Redesigning a minibinder against a DUF302 domain protein

Target, a DUF302 domain-containing protein from a Candidatus Woesearchaeota archaeon: MKNKDLLLKNVVNITHNEGGWTLTVIKKDGIQNFLIIPHLDTVEALTAKLQPDTNACLVVLNARKNLDVIAERWGELVNYPKLCVIFANPESSTDKRWIIFPHTHDKITERKTLKLGLESLFAMVEEVR

Starting binder, 92 residues: SLFEEVLKGLSPEERSAFRFLLNFLISFGFPPSYVRLIEEGFSGEEAAKMLKKFVKQKSKGMGKKFEEAMEIILKNPELVKKVLKVLLELEQ

The site on the target combined two helical patches, one around H105 and I108 and the other around L121 and M124, with a strand running from R97 to I100. Adjoining loops supplied the acidic D95, E110 and E126. The starting binder engaged mainly through its second helix, from R19 to F28. All structures and binding effects described here were computed, not measured. Every substitution was made in the binder, and each trial began from, and was compared with, the best design so far.

Trial 1. F to L at position 28, K to W at position 58 and L to Q at position 90 made the modelled interaction much weaker. Binder F28 had lain against target D95, W98, L121, M124 and V125, binder K58 had formed a salt bridge with target D95, and binder L90 had touched target T104 and I108. The variant could not be placed reliably, and no single substitution could be blamed. The starting design was retained.

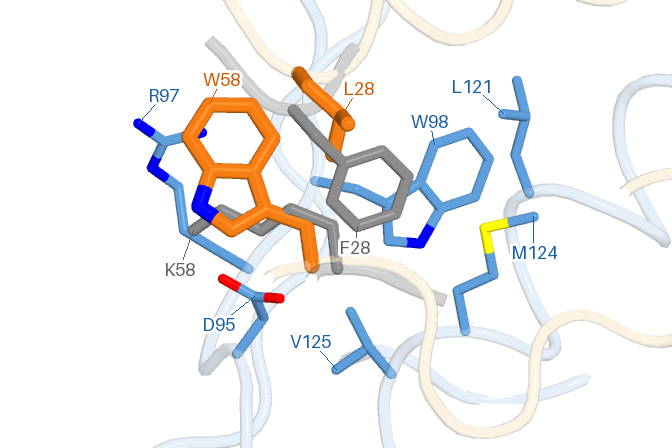
F to L at position 28 and K to W at position 58 are overlaid on the earlier pose, with old side chains gray, new ones orange and target residues, including D95, W98 and M124, blue. Here and below, any dashes link polar atoms that lie close in one sampled model; the description keeps to bonds found in a majority of the models.

Trial 2. With E to R at position 4, F to R at position 28 and F to M at position 66, predicted affinity was far lower, and the set was discarded. Binder E4 had made no lasting contact, whereas F28 and F66 had both touched target M124. No dependable pose emerged, but a charge at position 28 plausibly suited its largely nonpolar surroundings poorly.

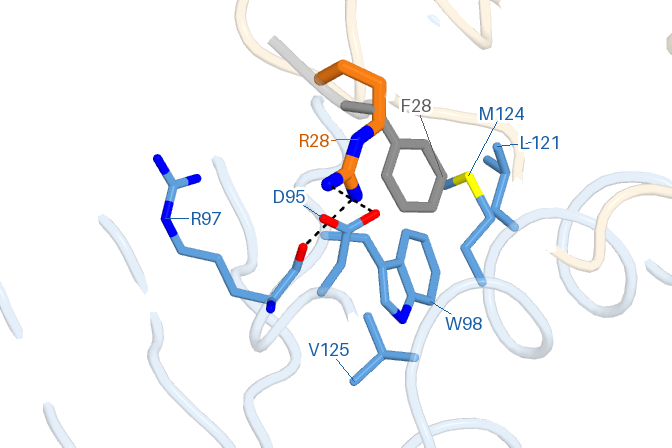
F to R at position 28 is shown among target D95, W98, L121 and M124.

Trial 3. P to L at position 32 and G to R at position 61 came out ahead in the prediction and were carried forward. Position 32, in the third helix, had no steady contact in either form. In a binder loop, R61 reached where glycine had not, hydrogen bonding to the backbone of target A123 and resting against M124 and E126. That reach may explain the gain, although replacing proline could also have steadied the helix.

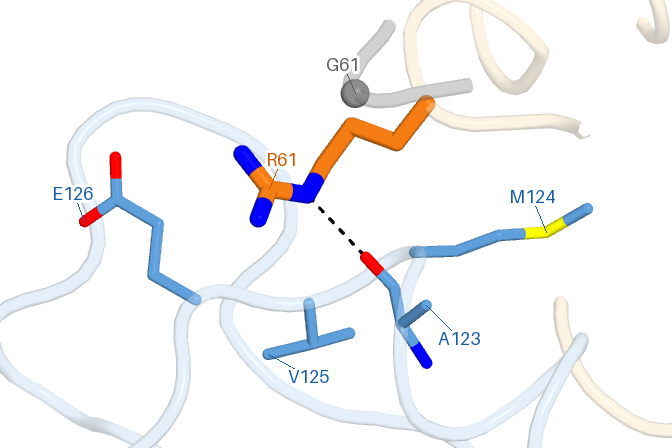
G to R at position 61 appears beside target A123, M124, V125 and E126.

Trial 4. F to L at position 20, L to Y at position 22 and F to M at position 66 fell far behind in the prediction and were dropped. Binder F20 had covered target S120, L121 and M124, and binder L22 had met target I108, while position 66 no longer made steady contact. Shrinking one interface side chain while enlarging another may have spoiled the second helix's fit, but the new pose was too uncertain to tell.

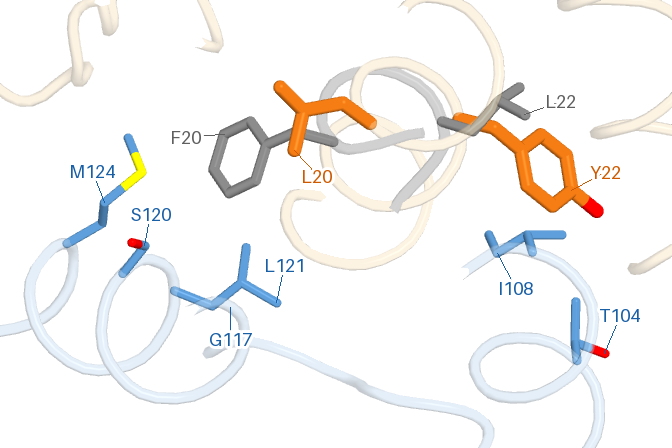
F to L at position 20 and L to Y at position 22 are drawn with target I108, S120, L121 and M124.

Trial 5. After N to L at position 23 and F to L at position 28, the modelled interaction became much weaker, and neither was kept. Binder L23 still touched target H105 and T109 but could not reproduce asparagine's hydrogen bonds to them. Binder L28 held on to target M124 alone, losing D95, W98 and V125, and binder F20 parted from target L121 and M124. Leucine seemingly offered too little polarity at position 23, too little reach at 28, or both.

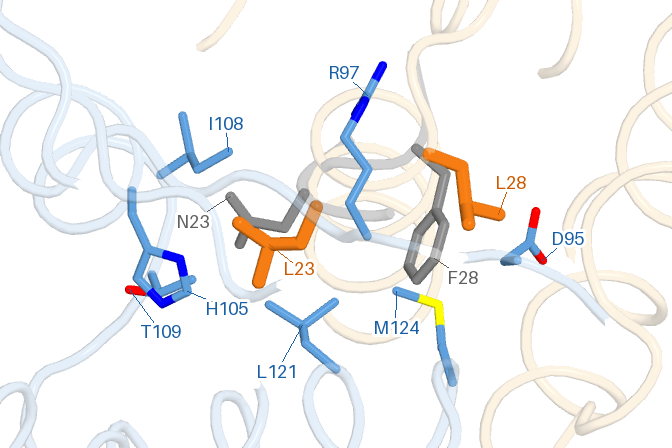
N to L at position 23 and F to L at position 28 are shown with target D95, H105, T109 and M124.

Trial 6. R to N at position 19 and F to S at position 66 lowered predicted affinity sharply and were rejected. Binder R19 had hydrogen bonded to the backbone of target I108 and formed a salt bridge with target E110. Short, neutral asparagine could not supply that charge pairing, and serine at position 66 may have loosened the binder's own fold. Without a reliable pose, both explanations remained inferences.

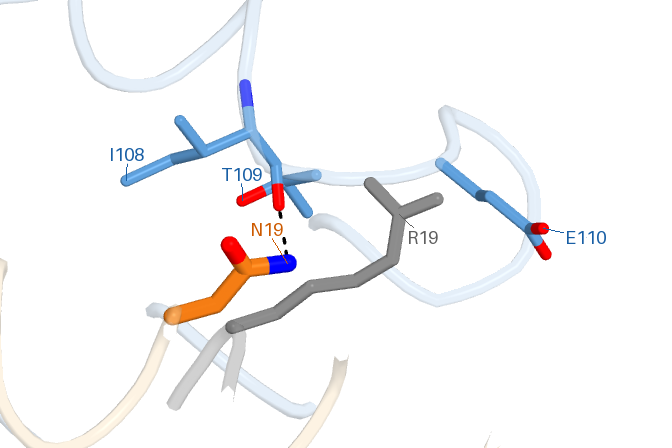
R to N at position 19 appears near target I108, T109 and E110.

Trial 7. N to R at position 23, F to M at position 28 and S to G at position 59 gave higher predicted affinity and a new best design so far. Binder R23 lay along target H105, I108 and T109, and flexible M28 retained contact with target D95 and M124. Loop position 59 stayed off the interface, while binder R61 gained target T94. Binder F20 lost its contacts, suggesting that these were dispensable. With so much packing surrendered, the contacts did not readily explain the improvement.

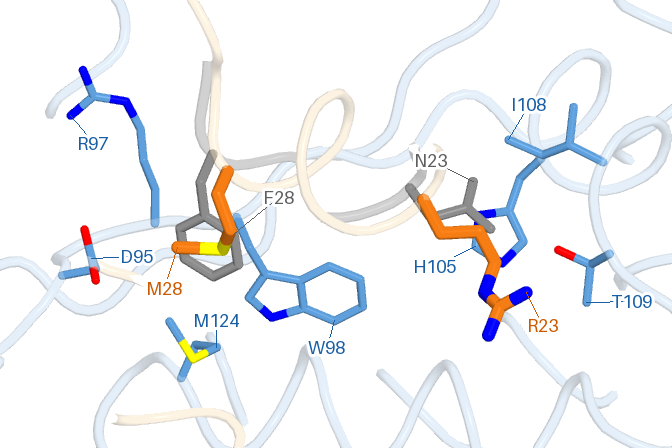
F to M at position 28 and N to R at position 23 are drawn with target D95, H105, I108 and M124.

Trial 8. R to Q at position 15 and G to E at position 29 strengthened the modelled interaction, and both were adopted. Position 15 made no steady contact before or after. Binder E29, in the loop following the second helix, formed a salt bridge with target R97 and leaned on I99, where glycine had contributed no contact. This complementary charge was the likelier source of the gain.

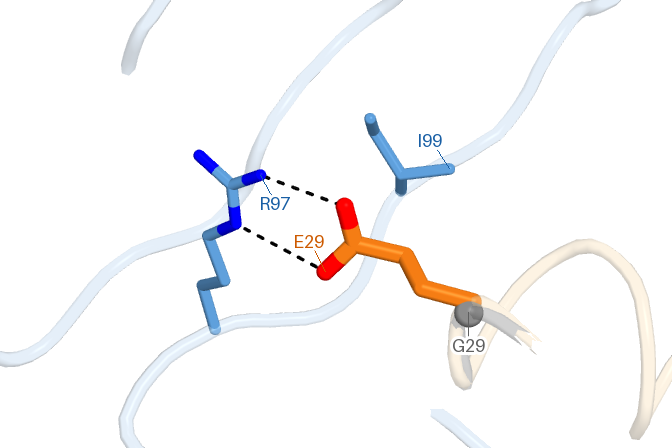
G to E at position 29 is shown beside target R97 and I99.

Trial 9. E to K at position 13, F to L at position 18 and G to P at position 44 came out far behind in the prediction and were set aside. None of the original residues had steadily touched the target, and the variant had no trustworthy pose, so contacts offered no explanation. Proline might have disrupted the fourth helix, or the smaller leucine the binder's internal packing.

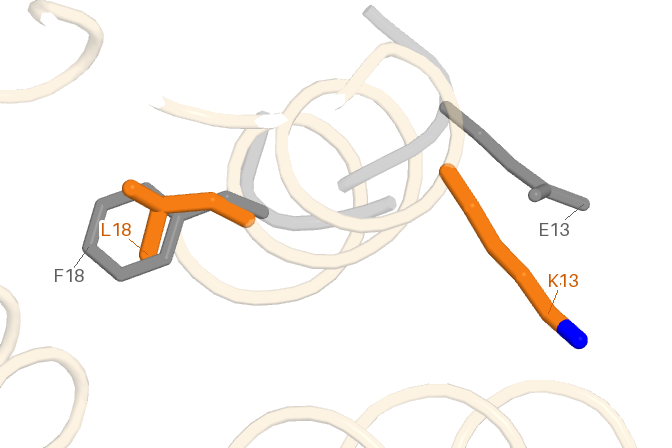
E to K at position 13 and F to L at position 18 are overlaid on the earlier pose, with no target residue close enough to draw.

Trial 10. With G to N at position 63, F to M at position 66 and E to M at position 91, predicted affinity rose, and all three were carried forward. Binder N63 stayed out of contact, but M66 in the fifth helix settled against target S120 and M124, and binder M91 in the sixth met target F101. Binder F24 gained target M124, and binder R61 traded a salt bridge with target D95 for contacts with A123 and V125. Meanwhile, binder R23 and M62 lost target T109 and S120, respectively. Added nonpolar packing probably helped. Methionine at position 66 had also appeared in trials 2 and 4, suggesting that its companions caused those setbacks.

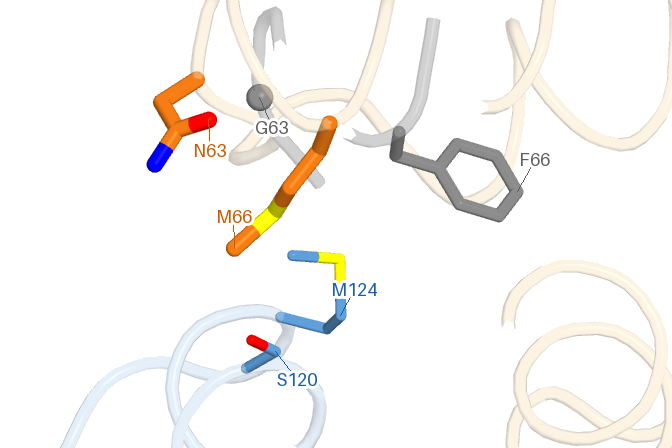
F to M at position 66 and G to N at position 63 appear with target S120 and M124.

Trial 11. R to K at position 36 and M to E at position 50 left predicted affinity about the same and were not retained. These positions, in the third and fourth helices, had no persistent contact with the target in either design.

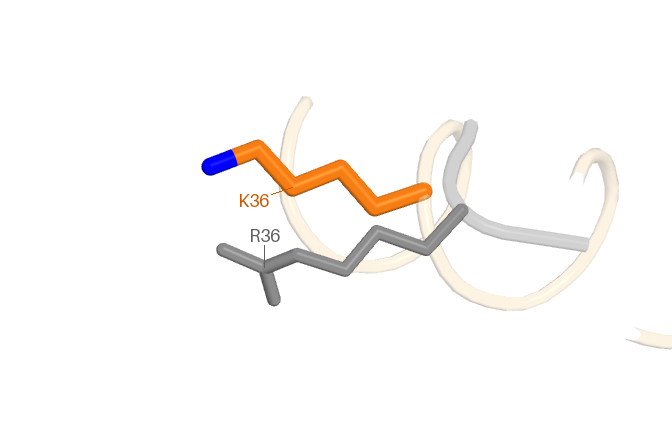
R to K at position 36 is shown with no target residue near enough to draw.

Trial 12. R to Y at position 23, S to G at position 27 and M to Q at position 62 weakened the modelled interaction and were discarded. Binder Y23 reached target G117 and L121 but lacked arginine's hydrogen bond to the target I108 backbone. Binder G27 preserved the main-chain hydrogen bond with target I99, yet lost serine's side-chain bond to it and the contact with target L121. Position 62 gave up target M124. The new packing apparently failed to offset these losses.

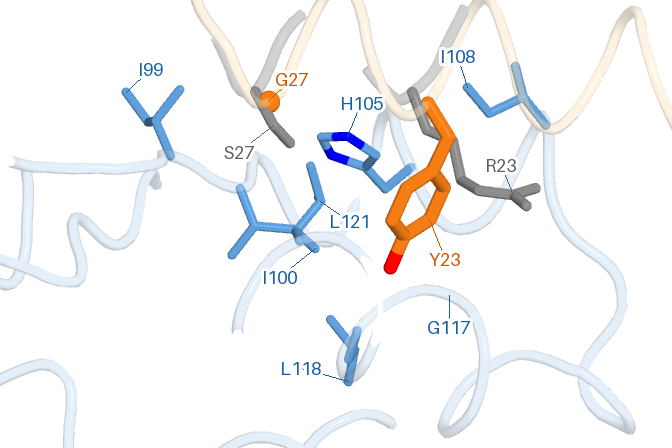
R to Y at position 23 and S to G at position 27 are drawn with target I99, H105, I108 and L121.

Trial 13. V to A at position 35, K to E at position 49 and Q to E at position 57 finished roughly level in the prediction, leaving the best design so far in place. Positions 35 and 49 lay off the interface. Position 57 only grazed target D95 in either form, perhaps too lightly for the added negative charge to matter.

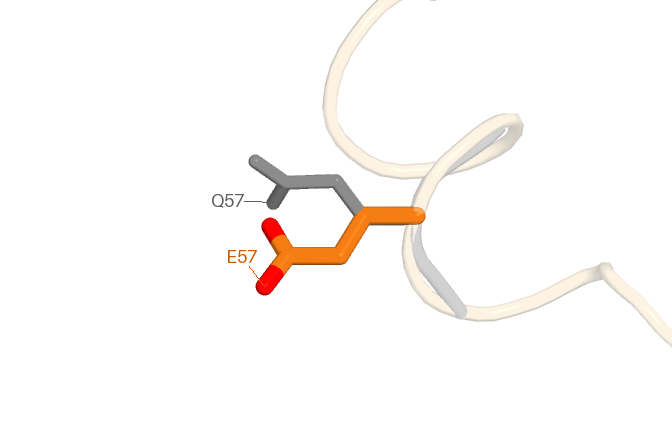
Q to E at position 57 is shown with no target residue in drawing range.

Trial 14. F to L at position 30, Q to E at position 57 and K to E at position 85 produced no clear change in predicted affinity and were not adopted. Positions 30 and 85 made no steady contact, and 57 again only brushed target D95. Binder M91 lost target F101 without evident cost, suggesting that this contact was not essential.

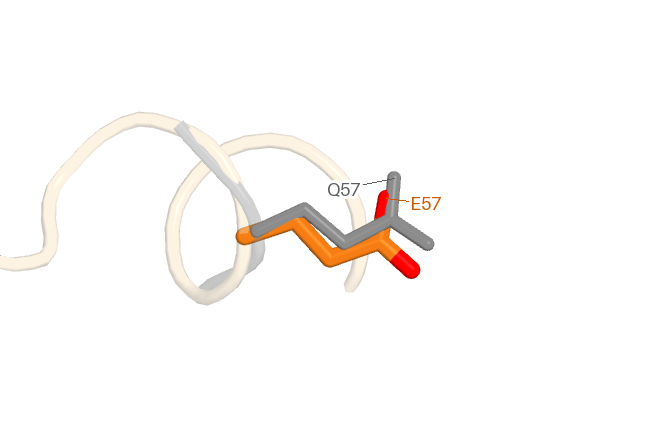
Q to E at position 57 appears without any target residue close enough to include.

Trial 15. Following F to Y at position 3, R to M at position 19 and M to Y at position 28, predicted affinity was lower, and the set was dropped. Position 3 still touched target I108. Binder Y28 added target W98, L121 and V125, including a hydrogen bond to the L121 backbone. Binder M19, however, lost target E110 and the hydrogen bond to I108, while binder R61 and M66 lost target V125 and S120, respectively. These losses may have outweighed tyrosine's broader contact.

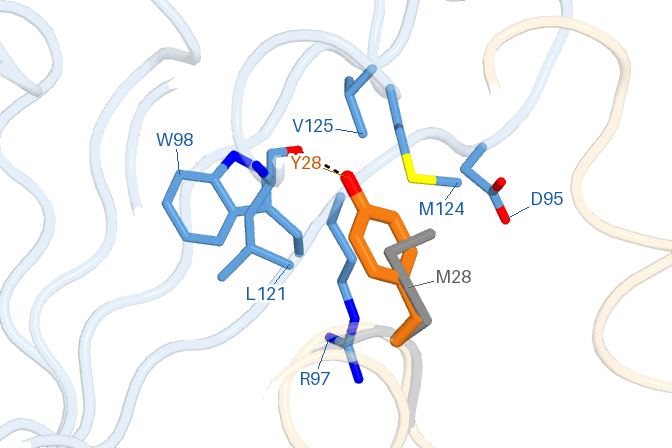
M to Y at position 28 is shown among target D95, W98, L121, M124 and V125.

Trial 16. S to M at position 27, Y to Q at position 34 and M to F at position 62 made the modelled interaction far weaker and were rejected. Binder M27 kept the main-chain bond to target I99 and reached W98 and M124, but lacked serine's hydrogen-bonding hydroxyl. Position 34 remained out of contact, and position 62 lost target M124. Binder R19 also lost target E110, and target I108 lost its packing with binder L22 and its hydrogen bond from binder R23. Extra bulk at position 27 may have displaced the second helix.

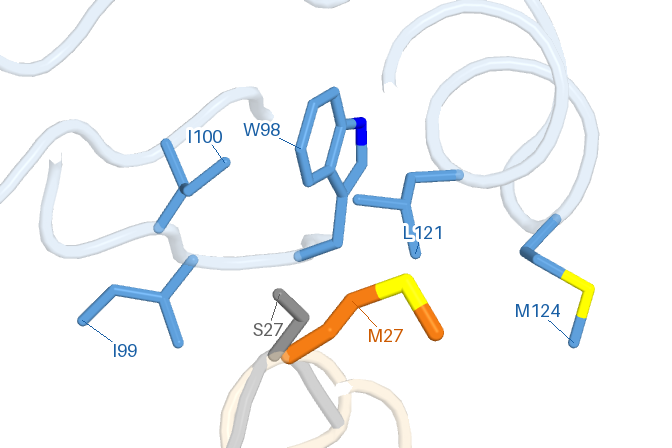
S to M at position 27 is drawn with target W98, I99, L121 and M124.

The best design overall came from trial 10 and combined the substitutions of trials 3, 7, 8 and 10. It finished far ahead of the start in the prediction, with a confidently modelled interface.

Final binder: SLFEEVLKGLSPEEQSAFRFLLRFLISMEFPLSYVRLIEEGFSGEEAAKMLKKFVKQKGKRMNKKMEEAMEIILKNPELVKKVLKVLLELMQ

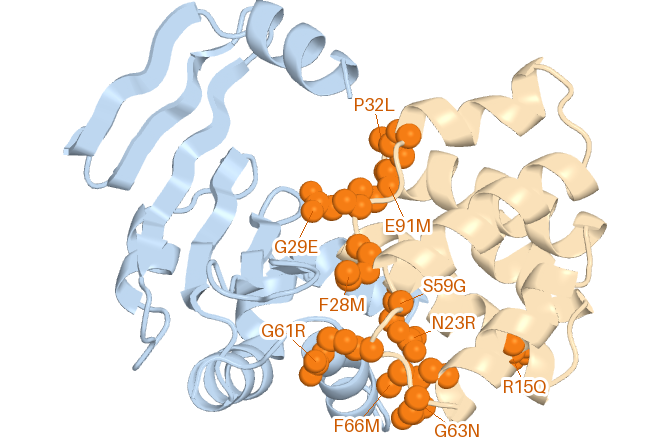
The whole final complex shows the target in pale blue, the binder in pale orange and side chains differing from the start as orange spheres.

Against this target, the predictions favored a binder anchored by its second helix. Binder F3, L22 and L90 provided nonpolar cover for target I108, and binder I26 did so for target F101. Arginines at binder positions 19 and 23 combined packing with hydrogen bonds to the target I108 backbone. Position 27 fared best as serine, small and able to hydrogen bond to target I99. Around target M124, the favored arrangement was binder F24 with flexible methionines at 28, 62 and 66. Charged side chains completed the interface, with binder E29 opposite target R97, binder K58 opposite target D95, and binder R61 along target A123 to E126.

The predictions disfavored sets that replaced binder R19, S27 or M62, put leucine or tyrosine at 23, put leucine, arginine or tyrosine at 28, or introduced proline at 44. Because substitutions always came in groups, each of these preferences remained an inference.